Client: My target is a type II toxin-antitoxin system RelE/ParE family toxin from Wolbachia.

Target sequence: MKKSGEKSYLVRCDRRVLKKHIPALPARIRPIIVDFIDNDLAIDPLSAGKKLHGEFEGYRRAGINTYRIIYSVDTAERTVDVVSAKHRQGVYKQSLKKTKKR

Starting binder: EPYKFYGNLANLFGDNKDAREFWRSLQKSSRKSIDNQEKVVSIRSRLKKALESKDAKKLTAVMKDIKELLKKLGKEDFIKKAEEIDKALIKKIQ

Modelled complex:
């Protein structure tokens, strides 16, 4: 009731997510994933998925059907960075290293 | 990096905490079913359009689809909450 923190998070997608992962999704799945990113991650990214550990420390995972969205949350800046949106079989095989060149 | 997501349920419901929690719960309950997720996406889009155009008939039509989805999910006990939220949204556009 007093929580001004109910303001939406700013959600950003890594270039590979925008250029590779989302276009590669089946046509039926793509709008569902985009809607989840645009709405559910923006509203409550801490509830939307679970923390990951080990080499994926600092990231969270959400699942929709057999697809997974990997993202990080900065609660102080109220931002979400989506780094993967793929079928569960391939989502943990990618490097999550930050991409600064290109 | 020109593409950023700026849409959200918060803009749609304003400060209505019950509406936000209701929709979060509905989305979570639908996550395993592609058919149900398609309905959630359609419902969100239609709600946005109805609120932007202040169209009470479109809001009523969306309410019917929400009730049908709740029945399919075995969440009939939430129908009353959905009706309360719909009344609040109709009042907001009047």

Consultant: All structures and outcomes here are computed predictions, not measurements.

Client: What happens to affinity when R20H and V41E enter the binder?

Consultant: Predicted affinity falls sharply, and no reliable complex emerges. Binder Arg20 only grazes target Glu6, but Val41 rests against target Ile32 and Asp35. Glutamate there would crowd a hydrophobic side chain and another acid, a plausible but unisolated cause.

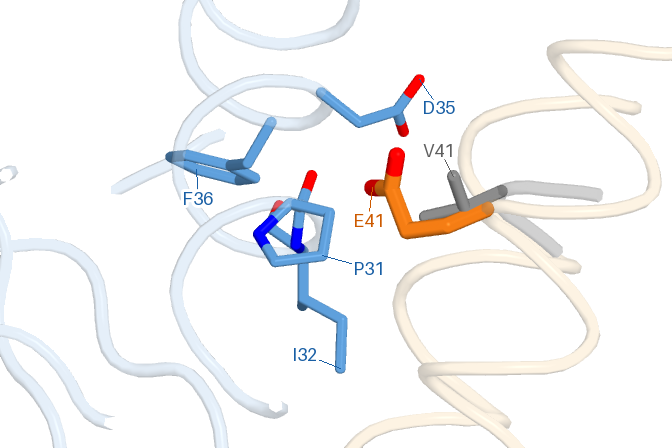
V41E on the earlier pose near target Ile32 and Asp35, with the old side chain gray, the new orange and target residues blue. Only one of the repeated predictions is pictured each time, with dashes for its possible hydrogen bonds; the discussion ignores those that don't recur across predictions.

Client: Should I order N8Q with R20K? Is it better or worse than the running best?

Consultant: Neither; predicted binding is about the same. Binder Lys20 hydrogen-bonds to the target's Glu6 backbone, and Gln8 brushes target Asp38, apparently adding little. The starting design stays.

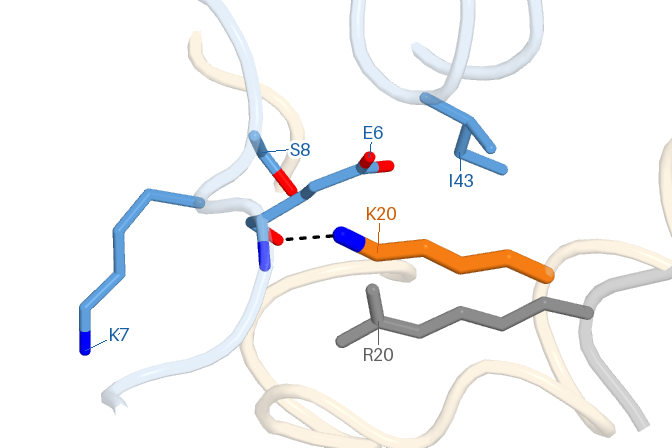
R20K near target Glu6 and Ile43.

Client: Is K4S with R20K an improvement?

Consultant: Yes, a predicted improvement, and the new running best. Binder position 4 gives up faint contacts with target Leu10 and Val11. The binder shifts, bringing Lys20 and Tyr6 against target Ile43 while Tyr3 leaves target Leu18. R20K brought no gain in the previous mutant, so K4S or the combination may matter.

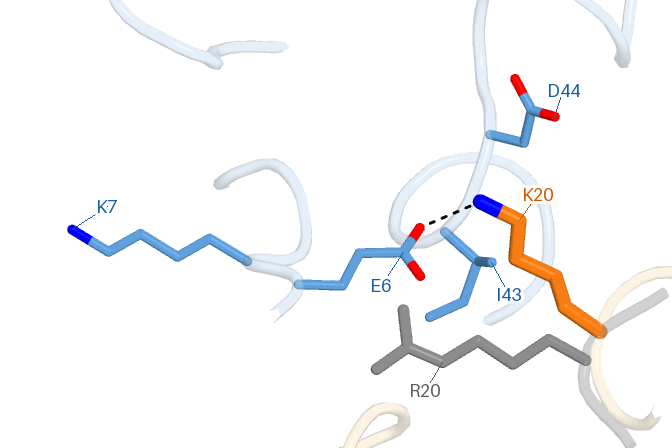
R20K near target Ile43 and Asp44.

Client: N16A, K20E and I34A together would impair recognition. True?

Consultant: True, severely: no dependable pose is predicted. The mutations remove binder Asn16's hydrogen bond to target Glu6, reverse the charge beside target Ile43, and shorten binder Ile34, which lies against target Arg28, Ile29, Ile32 and Asn65. Any could contribute.

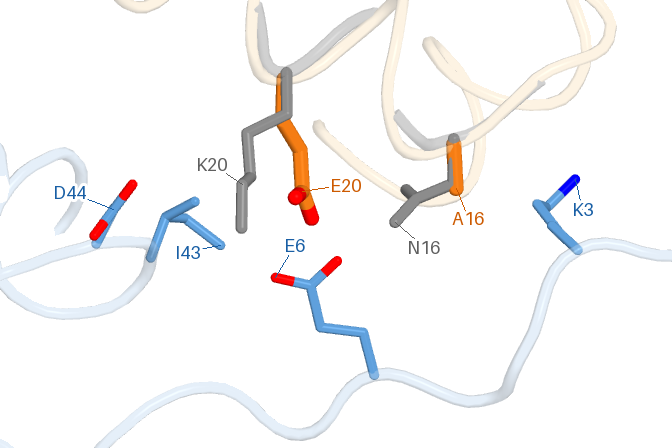
K20E and N16A on the earlier pose, near target Glu6, Ile43 and Asp44.

Client: What would you anticipate from Y3F, Y6A and V40L?

Consultant: An improvement in predicted binding, so all three carry forward. Binder Tyr3 only skims the target, whereas Phe3, in a shifted pose, nestles among target Cys13, Leu18, Ile22, Val34 and Ile37. Losing the hydroxyl plausibly suits that hydrophobic patch, though the credit cannot be divided. Binder Ala6 and Leu40 make no lasting contact. Binder Ala10 and Trp23 now meet target Ile43, and Asn11 hydrogen-bonds to target Ser8, while Arg31 loses several contacts.

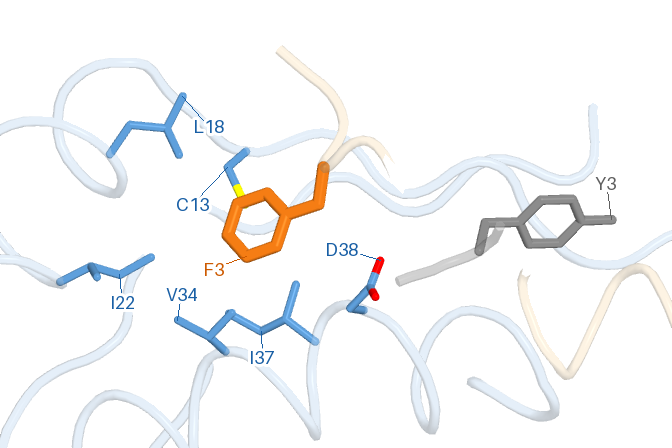
Y3F near target Cys13, Leu18, Ile22, Val34 and Ile37, with the old binder laid onto the new pose.

Client: How does affinity respond to G14R and R44Q?

Consultant: Predicted affinity plunges, with no convincing complex. Binder Arg44 forms salt bridges with target Asp35 and Asp40, which neutral glutamine cannot replace. Binder Gly14 has no steady contact, but replacing a loop glycine might also strain the fold.

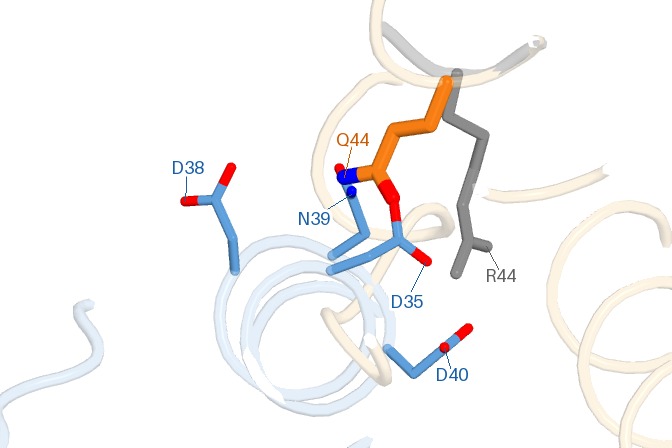
R44Q on the earlier pose, near target Asp35, Asn39 and Asp40.

Client: Does F3W with D15E bind better or worse?

Consultant: About the same in the prediction, so neither is kept. Binder Trp3 retains target Leu18 but not the rest of Phe3's patch, and Glu15 only grazes the target loop where Asp15 meets Gly5 and Glu6. The larger ring seems tolerated without helping.

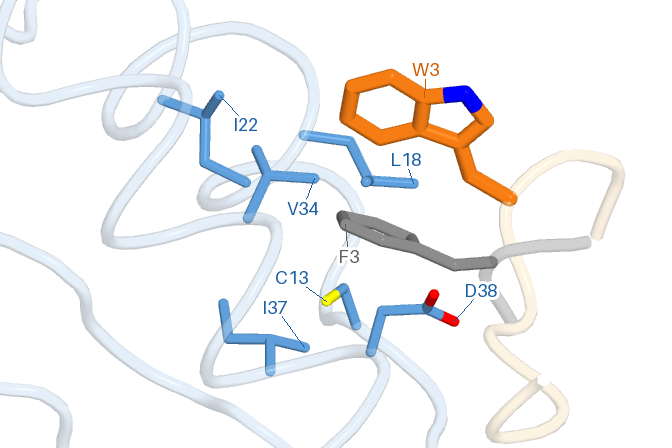
F3W near target Cys13, Leu18 and Val34.

Client: Do E1Q, E21D and I93V improve on the running best?

Consultant: No, they are predicted to be on par. Binder Glu1 loses faint contacts with target Cys13 and Leu18, and the other positions have no steady partner. Binder Pro2 gains target Leu18 while Trp23 loses target Ile43.

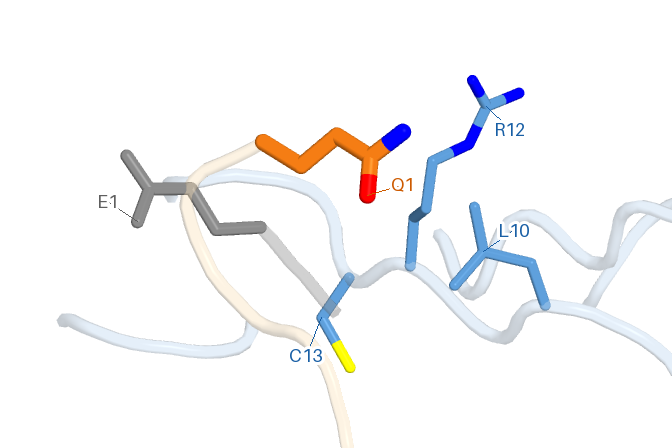
E1Q near target Leu10, Arg12 and Cys13.

Client: Would N36A with E84K impair recognition?

Consultant: No, predicted recognition improves, making this the running best. Neither position holds the target before or after, so the effect is presumably indirect; alanine, for instance, favors helices. Elsewhere, binder Arg31 gains a hydrogen bond to the target's Gly63 backbone, Gln37 gains one to target Asn65, and Lys48 forms a salt bridge with target Asp38.

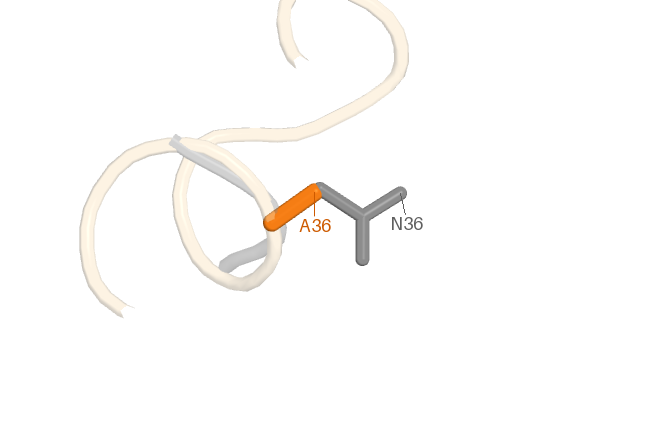
N36A, with no target residue close enough to draw.

Client: What do you expect from N11K, E52K and I85V?

Consultant: A steep predicted decline. Binder Lys11 lacks Asn11's hydrogen bond to target Ser8, while the other two positions stay clear of the target. Backbone hydrogen bonds from binder Phe3 and Phe5 to target Cys13 and Val11 also vanish. Those bonds pair the two proteins' strands, so their loss may be costly.

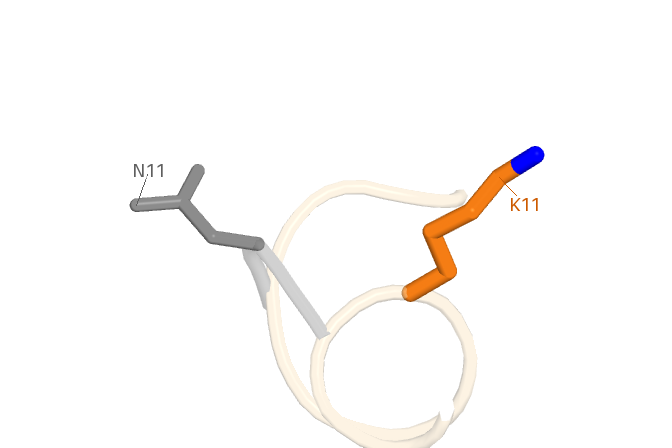
N11K, with the old binder laid onto the new pose and no target residue close enough to draw.

Client: What do P2N and R46N do to affinity?

Consultant: Predicted affinity holds steady, and neither is adopted. Binder Pro2 rests on target Arg12, whereas Asn2 just brushes target Cys13; position 46 has no steady partner. Binder Phe5 also stops packing against target Val11, and Lys20 against target Asp44, with no evident cost.

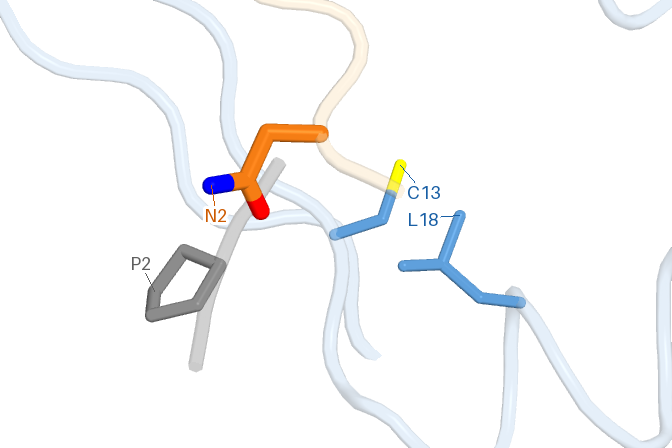
P2N near target Cys13 and Leu18, with the old binder laid onto the new pose.

Client: Is L9M with R31I a better or worse one to order?

Consultant: Much worse by prediction, with no trustworthy pose. Binder Leu9 leans on target Asn39, and Arg31 hydrogen-bonds to the target's Gly63 backbone. Isoleucine's side chain cannot donate that bond, a likely problem, although methionine may contribute.

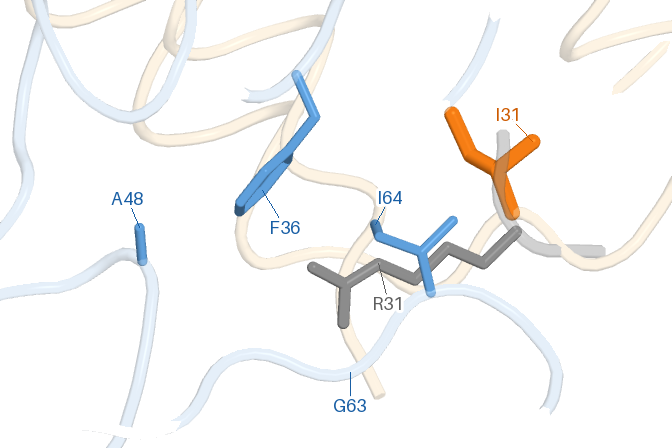
R31I on the earlier pose, near target Phe36, Gly63 and Ile64.

Client: Is F5Y with I34P an improvement?

Consultant: No, a large predicted step backward, without a credible complex. Binder Phe5 sits among target Val11, Cys13, Val34, Ile37 and Asp38, where a hydroxyl may be hard to bury. Proline could also distort the binder helix where Ile34 meets target Arg28. Either might suffice.

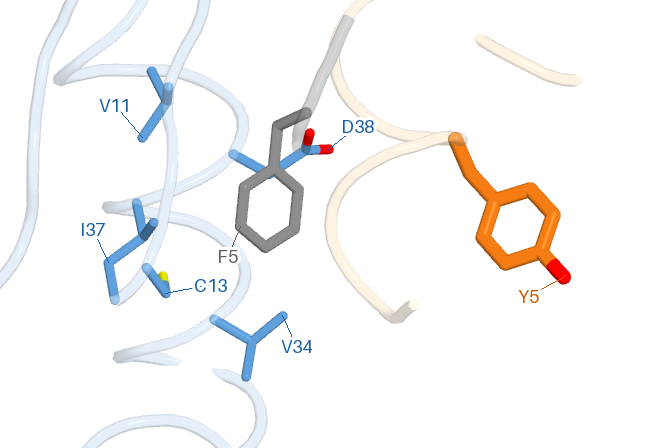
F5Y on the earlier pose, near target Val11, Cys13, Val34, Ile37 and Asp38.

Client: P2N, N11K and Q37A would impair recognition. True?

Consultant: True, and the predicted loss is large. Binder Asn2 leaves target Arg12, Lys11 loses target Ser8, and Ala37 still touches target Ile32 but cannot hydrogen-bond to Asn65. The pose shifts and both strand-pairing bonds go, despite a new salt bridge from binder Arg31 to target Asp40.

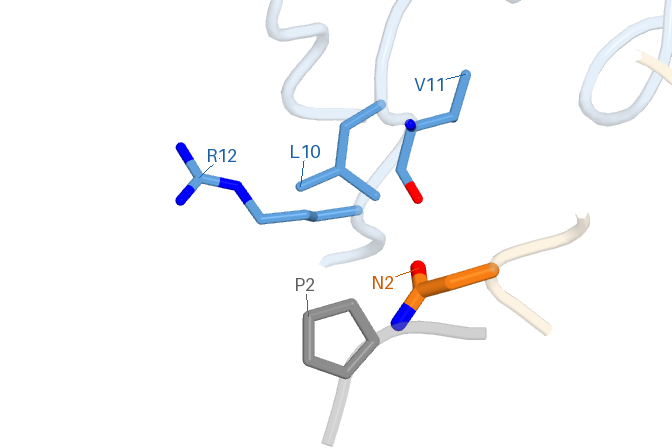
P2N near target Leu10, Val11 and Arg12, with the old binder laid onto the new pose.

Client: What would you anticipate from P2N, Q37A and S53E?

Consultant: A predicted decline. Binder Ala37 again lacks the bond to target Asn65, Asn2 only grazes target Leu18, and position 53 makes no lasting contact. Binder Phe5 also loses packing against target Val11 and Asp38. P2N was tolerated earlier, which casts suspicion on Q37A.

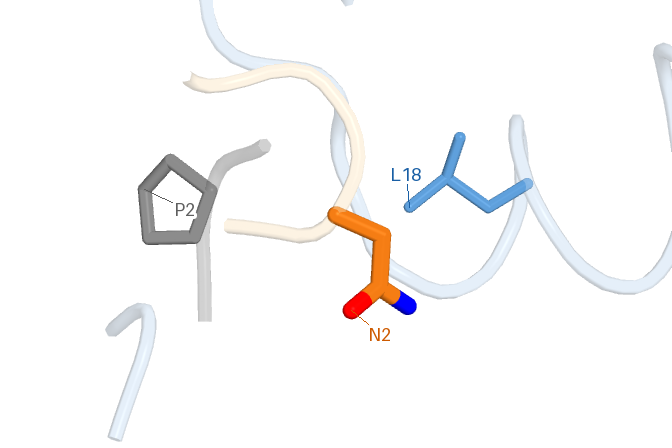
P2N near target Leu18, with the old binder laid onto the new pose.

Client: What happens to affinity with E1Q and Q37A?

Consultant: Predicted affinity falls. Binder position 1 remains marginal, while Ala37 keeps target Ile32 but loses Asn65, and both strand-pairing bonds disappear. E1Q seemed harmless in an earlier mutant, so the loss of glutamine at 37 is the likelier cause.

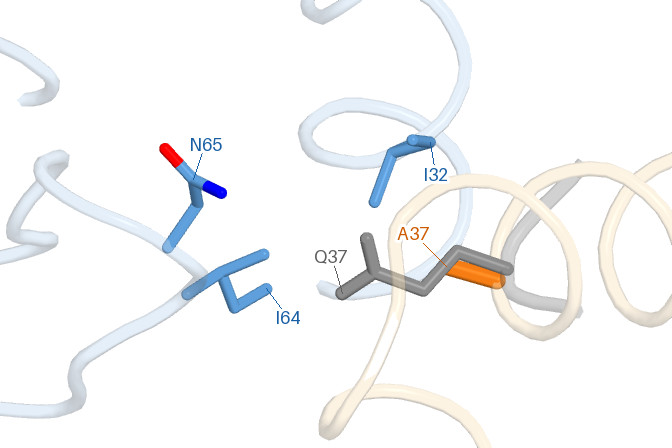
Q37A near target Ile32, Ile64 and Asn65.

Client: Do P2N, Q37A and E52K bind better or worse?

Consultant: Far worse, as modelled. Binder Asn2 leaves the target, Ala37 lacks the bond to target Asn65, and the shifted pose loses the strand pairing. Both mutants carrying E52K fare very poorly, but binder position 52 has no steady contact to explain that.

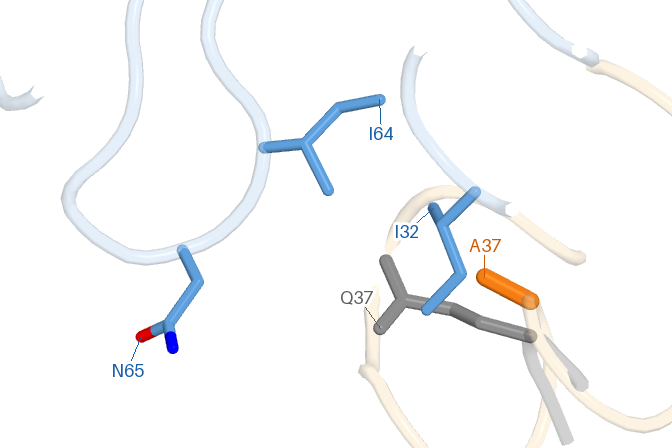
Q37A beside target Ile32 and Asn65.

Client: Is D15Y with R44K an improvement?

Consultant: No, it is a major predicted setback. Binder Lys44 keeps the salt bridges to target Asp35 and Asp40 but loses Asn39, and Tyr15 has less contact than Asp15 with target Gly5. Binder Phe5 loses its hold on target Val11, and Trp23 on target Ile43. Preserving that charge is apparently not enough, though either mutation could be responsible.

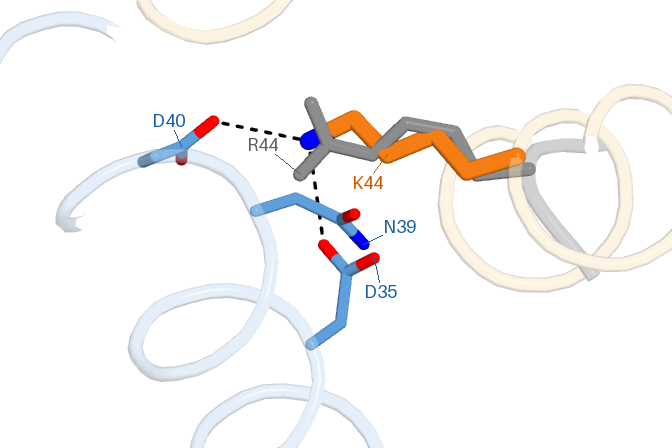
R44K near target Asp35, Asn39 and Asp40.

Client: Would E1Y, Q27K and Q37L impair recognition?

Consultant: Yes, heavily, according to the prediction. Binder Tyr1 has no steady contact. Lys27 trades packing against target Phe36 and Asp40 for salt bridges to Asp35 and Asp40, and Leu37 keeps target Ile32 but loses Asn65. The pose shifts and binder Phe3 loses its backbone bond to target Cys13, so the added salt bridges do not appear to compensate.

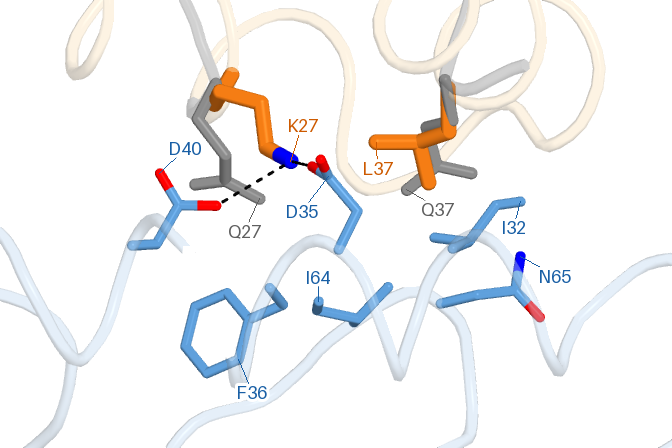
Q27K and Q37L near target Ile32, Asp35, Phe36, Asp40 and Asn65.

Client: Which design is best overall?

Consultant: The one carrying Y3F, K4S, Y6A, R20K, N36A, V40L and E84K, which has a confidently modelled interface and is predicted to bind far better than the starting design.

Its sequence: EPFSFAGNLANLFGDNKDAKEFWRSLQKSSRKSIDAQEKLVSIRSRLKKALESKDAKKLTAVMKDIKELLKKLGKEDFIKKAEKIDKALIKKIQ

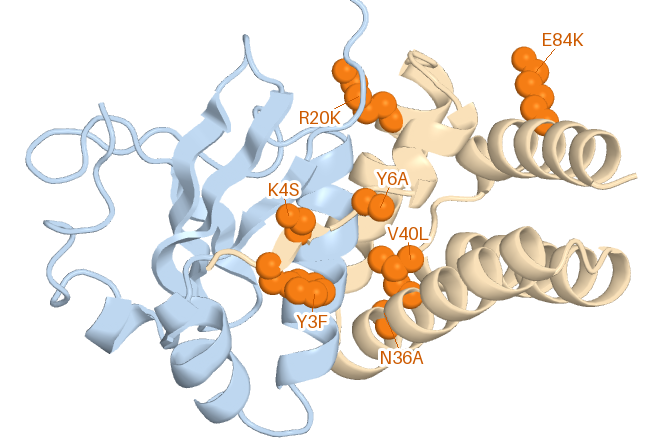
The whole final complex, target pale blue and binder pale orange, with side chains that differ from the start as orange spheres.

Client: What does this target want from a binder?

Consultant: The predictions favor a binder strand paired with target Val11 and Cys13, with phenylalanines at binder positions 3 and 5 covering the neighboring hydrophobic patch. Binder Ala10, Lys20 and Trp23 cover target Ile43, and hydrophobic Val41 suits target Ile32.

They also favor complementary charges: binder Arg44 against target Asp35 and Asp40, Lys48 against Asp38, Arg24 against Asp44, and binder Asp35 and Glu38 against target Arg28. Polar side chains at binder Asn11, Arg31 and Gln37 supply hydrogen bonds to target Ser8, Gly63 and Asn65, respectively.

They disfavor replacing binder Gln37 or Arg44, acids at binder positions 20 and 41, alanine or proline at 34, and changes that loosen the strand pairing. Since every mutant combines mutations, these individual preferences remain inferences.